The starting design is a 70-residue helical minibinder that has no reliably predicted position on its target, a 4'-phosphopantetheinyl transferase domain-containing protein from Apiospora. The target sequence may cover just one domain of that protein.

Target sequence: MSHLGLGNDICHIPRIYRILTSCHAQRFIARVLTAEERSEPRPRALLQCIPPRSSSRVDQSDAPWATGASDNRIPNVWNAAVFMAGRFAAKEAAIKAHSSRRLTFEDIRILRTRPAARPLSVSNGEEKEAEGGDAATNDAALSSGPPVAVIKGYPPGQPDTTAMLSISHDGDYAAAVCLSVQGVP

Starting design: DDDNAWVVAYERAGDADAVDDEDVADLADFLGGVEPLRRFARRFLRNGGTSTYFARRVSRFLRRVLRRLQ

All structures and binding effects described here come from computation rather than measurement. Each trial makes one substitution in the working design, the best binder so far, and is judged against it.

The first trial puts histidine in place of Phe54, in the binder's fourth helix, a change predicted to enhance affinity. The binder now takes a defined position, with His54 resting against target Ile95 and Lys96. A smaller, polar ring may suit this partly charged patch better than phenylalanine does. The variant becomes the working design.

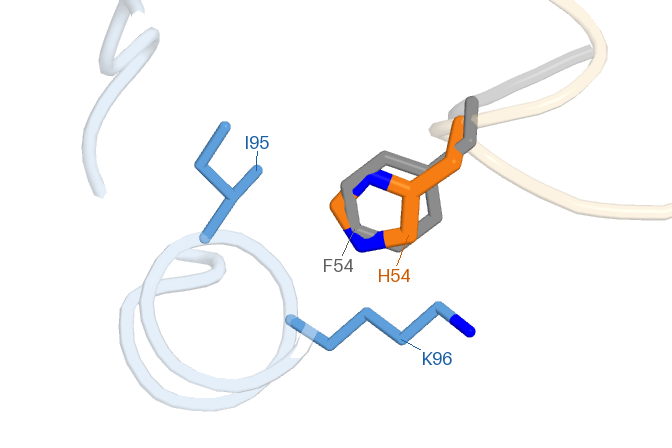
Histidine (orange) in place of Phe54 (gray), with target Ile95 and Lys96 (blue). In every panel, a dashed line is a polar contact in that particular model; the text counts only contacts that most of the models share.

With tyrosine in place of Phe61, also in the fourth helix, predicted engagement with the target fades. Phe61 has no consistent partner on the target, yet adding a hydroxyl leaves the binder's placement uncertain. The contacts do not explain this result, and Phe61 stays.

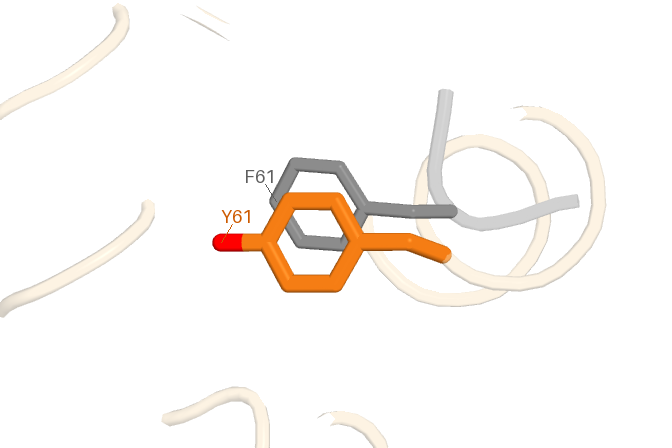
Tyrosine in place of Phe61, with no target residue near enough to show.

Once leucine is introduced in place of Asp2, in the N-terminal loop, the design is expected to bind more weakly. Asp2 lies against target Arg15 and forms salt bridges with it and Arg18, whereas leucine makes no lasting contact. Binder Phe30 gains contact with target Arg18, but binder Tyr10 loses its hydrogen bond to target Arg31. The missing charge pairing probably contributes, and Asp2 is kept.

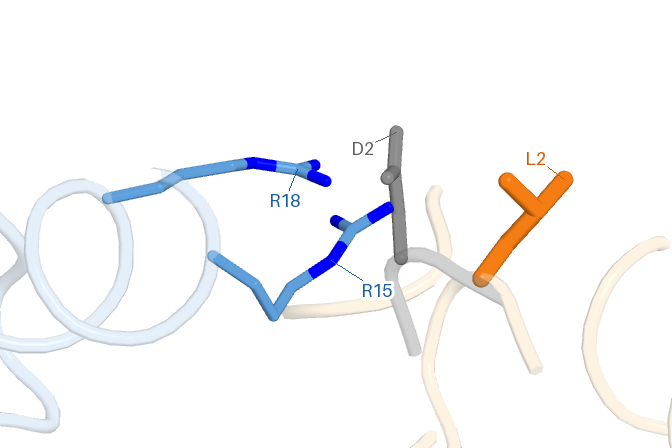
Leucine in place of Asp2, beside target Arg15 and Arg18.

With tyrosine in place of Asp26, in the second helix, the modelled binder engages the target far worse than the working design does. Asp26 sits against target Arg27 in a salt bridge, while the variant finds no dependable position. A bulky ring may be hard to accommodate here. The substitution is dropped.

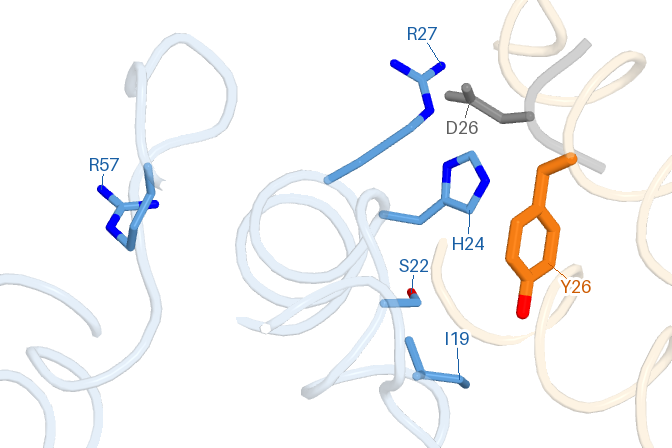
Tyrosine in place of Asp26, among target Ile19, Ser22, His24, Arg27 and Arg57.

Glutamine in place of Trp6, in the first helix, sharply reduces predicted affinity. The indole lies against target Ile19, His24 and Phe28, and without it the complex has no well-defined arrangement. Glutamine is presumably too small and polar to cover this largely nonpolar surface. Trp6 is retained.

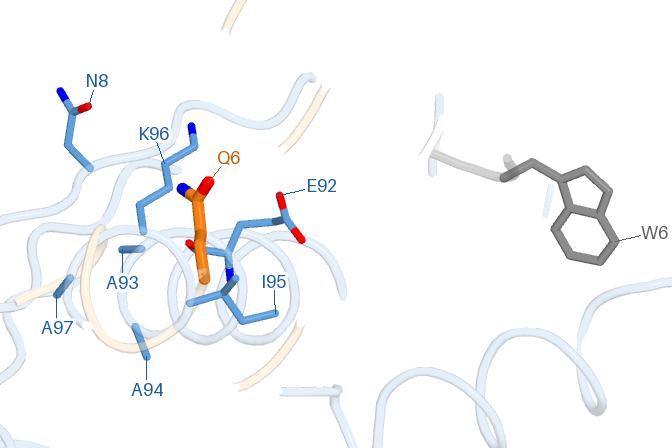
Glutamine in place of Trp6, overlaid on the earlier pose, with target Asn8 and Glu92 through Ala97.

When a trial puts isoleucine in place of Glu11, in the first helix, computed engagement intensifies. The salt bridge from Glu11 to target Arg102 disappears, and isoleucine has no regular partner of its own. The binder shifts, however: its Trp6 trades target His24 for Arg15 and Arg18, its Tyr10 reaches target Ile19, and its Asp2 releases target Arg15. The benefit therefore seems indirect, perhaps arising from a better seating of the helix. Ile11 joins His54 in the working design.

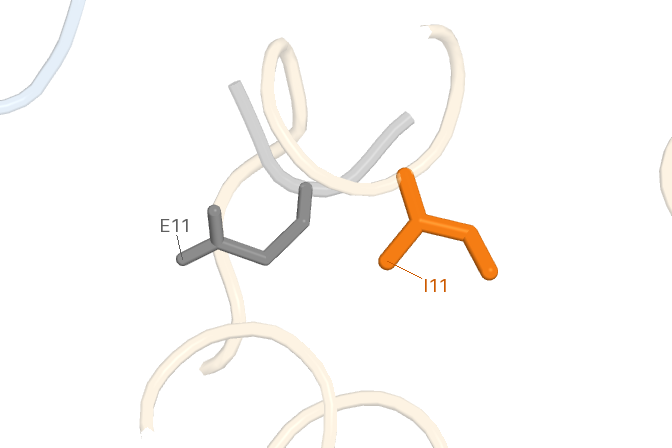
Isoleucine in place of Glu11, with the earlier binder overlaid on the new pose and no target residue within range.

Valine in place of Glu22, in the second helix, yields a weaker predicted binder. Glutamate forms salt bridges with target Arg27 and Arg53, while valine still touches Arg27 but cannot pair with its charge. Binder Asp20 also loses its bridge to that arginine, and binder Tyr10 leaves target His24 while gaining a hydrogen bond to target Arg31. Negative charge appears useful beside this basic patch, and Glu22 stays.

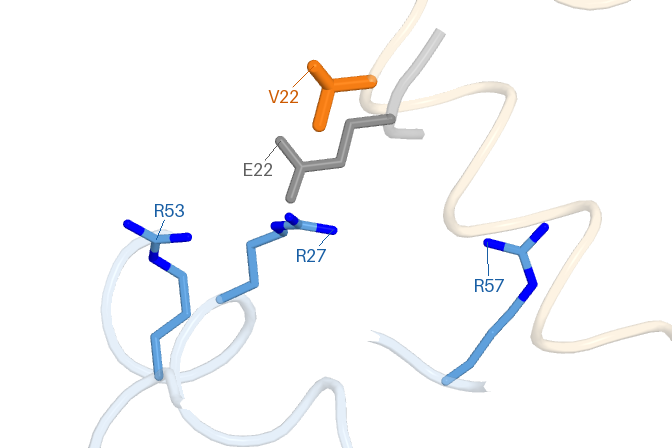
Valine in place of Glu22, near target Arg27, Arg53 and Arg57.

With alanine in place of Asp29, further along the second helix, the target is predicted to be engaged less well than by the working design. Aspartate lies against target His24 and hydrogen bonds to it, whereas alanine only grazes it. A methyl group lacks both the reach and the acceptor oxygens, which plausibly accounts for the loss. Asp29 remains.

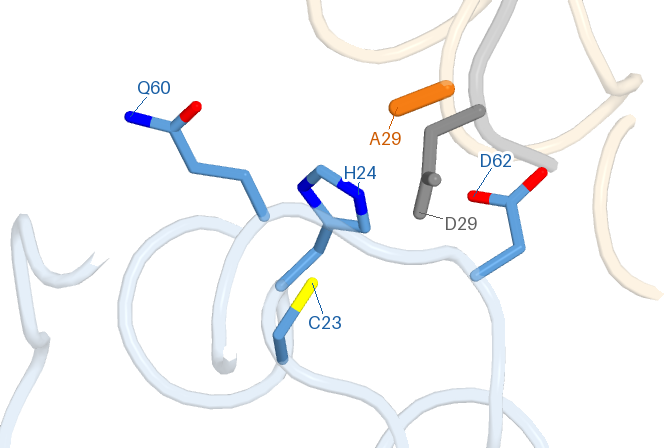
Alanine in place of Asp29, with target Cys23, His24, Gln60 and Asp62.

Tyrosine in place of Ala13, in the first helix, is computed to be a strongly affinity-reducing change. The alanine methyl fits against target Phe28, and with tyrosine the binder can no longer be placed reliably. The helix probably approaches the target too closely here to admit a ring. Ala13 is kept.

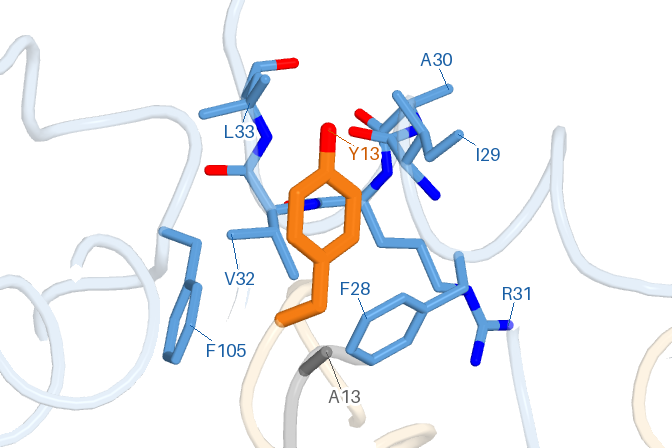
Tyrosine in place of Ala13, overlaid on the earlier pose, with target Phe28 through Leu33 and Phe105.

With proline in place of Asp23, in the second helix, engagement is expected to fade markedly. Aspartate forms salt bridges with target Arg27 and Arg31, while proline merely brushes Arg31. Binder Tyr10 also loses target Ile19 and His24, and binder Ala13 moves from target Phe28 to Phe105, forming a hydrogen bond between backbones. Proline removes the charge and may distort the helix, effects this trial cannot separate. The working design is unchanged.

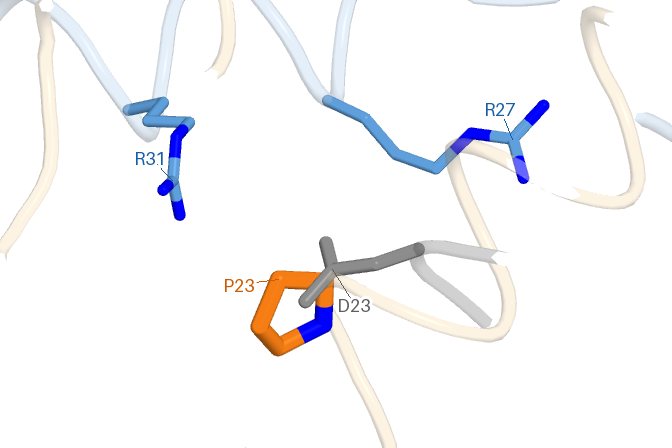
Proline in place of Asp23, beside target Arg27 and Arg31.

Once isoleucine stands in place of Ala9, in the first helix, the modelled binder becomes much weaker. Ala9 sits against target Arg15, and the variant has no clear binding position. As at binder position 13, the likely difficulty is space, with a branched side chain holding the helix away from the surface. Ala9 stays.

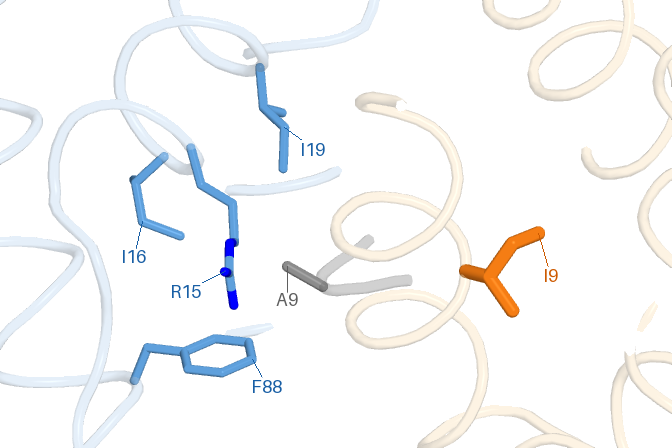
Isoleucine in place of Ala9, overlaid on the earlier pose, with target Arg15, Ile16, Ile19 and Phe88.

With methionine in place of Phe30, in the second helix, predicted engagement is far better than that of the working design. Both side chains rest on target His24, and binder Ala13 gains contact with target Phe105. Flexible methionine may let the helices settle more closely than a rigid ring allows, although so modest a change in contacts hardly explains so large a gain. Met30 is carried forward with Ile11 and His54.

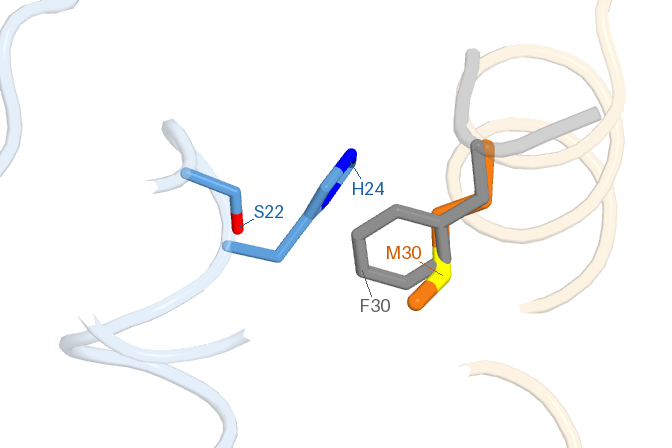
Methionine in place of Phe30, near target Ser22 and His24.

Lysine in place of Trp6 lowers predicted affinity. Tryptophan now lies against target Arg15, Arg18 and Ile19. Lysine keeps the latter two and forms a salt bridge with target Asp62, while binder Asp2 pairs with target Arg18. However, binder Tyr10 loses target Ile19 and His24, and binder Ala13 loses target Phe28. The new charge pairs apparently cannot replace the broad ring and the packing around it, so Trp6 remains.

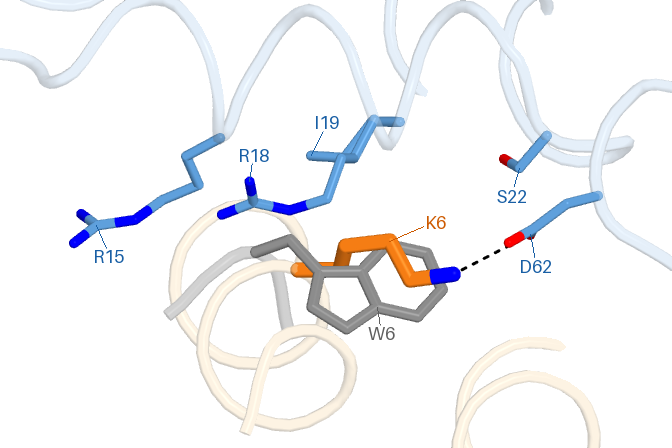
Lysine in place of Trp6, among target Arg15, Arg18, Ile19, Ser22 and Asp62.

With aspartate in place of Glu22, computed engagement remains about steady. Glutamate lies along target Arg27 in a salt bridge, while the shorter aspartate scarcely reaches it. Taken with the valine trial, this suggests that a nearby negative charge matters more than an exact pairing. The working design keeps Glu22.

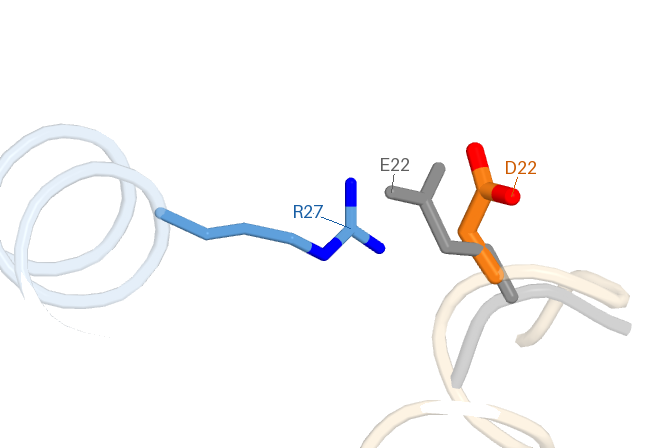
Aspartate in place of Glu22, beside target Arg27.

Tyrosine in place of Asp29 makes the design a far weaker predicted binder. The hydrogen bond to target His24 is lost, although the ring touches target Arg18, Ile19, Ser22, His24 and Ser61, and the residue hydrogen bonds with Arg18. The binder shifts, bringing its Trp6, Met30 and Tyr53 against target Phe88, Ile19 and Arg102, respectively. Its Trp6 also leaves target Arg18, and its Tyr10 leaves target Ile19 and His24. The new contacts seem to come at the expense of a better overall fit, and the substitution is dropped.

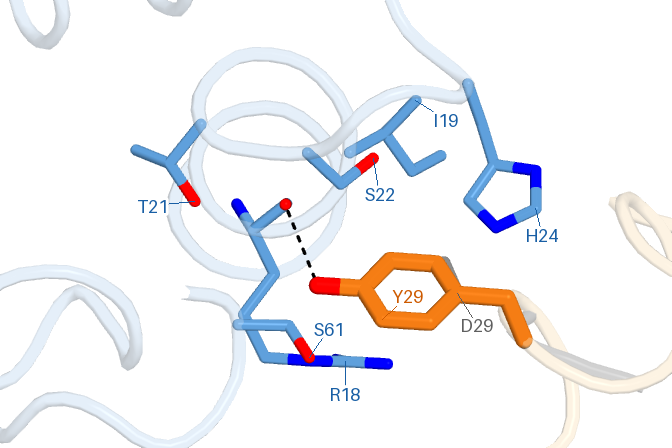
Tyrosine in place of Asp29, with the earlier binder overlaid on the new pose, near target Arg18, Ile19, Ser22, His24 and Ser61.

With alanine in place of Asp26, the target is expected to be engaged about as well as by the working design. Alanine still touches target His24 but gives up the hydrogen bond to it and the salt bridge to target Arg27. Binder Tyr10 exchanges its backbone hydrogen bond to target Arg31 for a hydrogen bond to Arg27, while binder Ala9 and Ala13 lose target Phe88 and Arg31, respectively. The charge thus appears dispensable, which points to bulk as tyrosine's problem at this position. Asp26 stays.

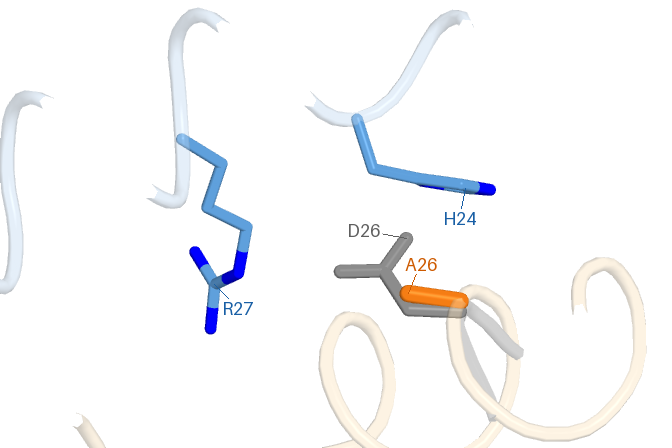
Alanine in place of Asp26, with target His24 and Arg27.

Phenylalanine in place of Tyr10, in the first helix, is predicted to be roughly affinity-neutral. The ring still lies against target Ile19, His24, Phe28 and Arg31, and now touches Arg27 too. The backbone hydrogen bond to target Arg31 persists. The ring appears to matter more than the hydroxyl, and Tyr10 is retained.

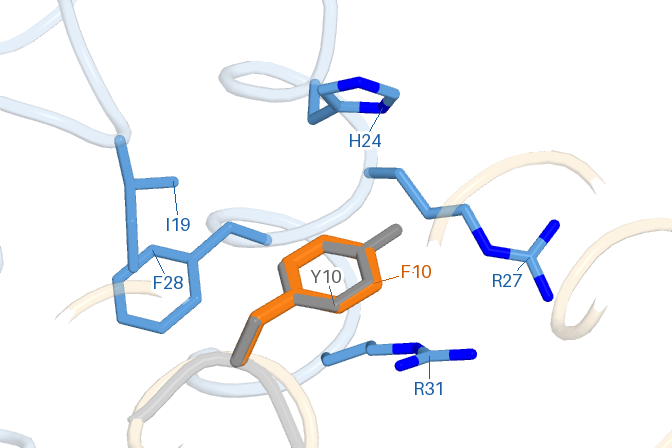
Phenylalanine in place of Tyr10, among target Ile19, His24, Arg27, Phe28 and Arg31.

The best design overall carries isoleucine in place of Glu11, methionine in place of Phe30 and histidine in place of Phe54. It has a well-defined modelled interface and is predicted to bind far better than the starting design.

Final design: DDDNAWVVAYIRAGDADAVDDEDVADLADMLGGVEPLRRFARRFLRNGGTSTYHARRVSRFLRRVLRRLQ

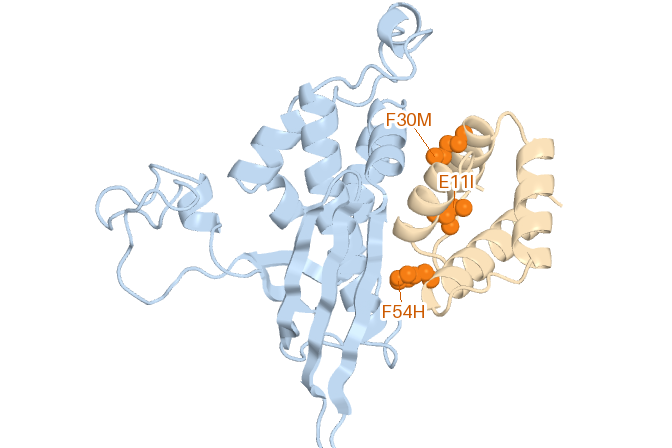
The final complex, with the target pale blue, the binder pale orange, and binder Ile11, Met30 and His54 as orange spheres.

The predictions favor a first helix that combines large aromatic side chains with very small ones. Binder Trp6 and a tyrosine or phenylalanine at position 10 cover the surface around target Ile19 and Phe28, while alanines at 9 and 13 allow a close approach to target Phe88 and Phe105. At binder position 11, isoleucine is preferred to glutamate despite lacking a lasting contact.

On the second helix, the predictions favor acidic residues at 22 and 23 facing the patch around target Arg27 and Arg31, with aspartate at 29 and methionine at 30 beside target His24. Binder position 26 accepts aspartate or alanine. On the fourth helix, His54 supplies a polar ring that meets target Lys96 and hydrogen bonds to target Glu92, and phenylalanine is preferred to tyrosine at 61.

The models disfavor bulk at binder positions 9, 13, 26 and 29, proline at 23, glutamine or lysine at 6, and the nonpolar replacements tried for the acids at 2, 22 and 29. Added contacts bring no predicted benefit in the variants that pull binder Tyr10 away from target Ile19 and His24.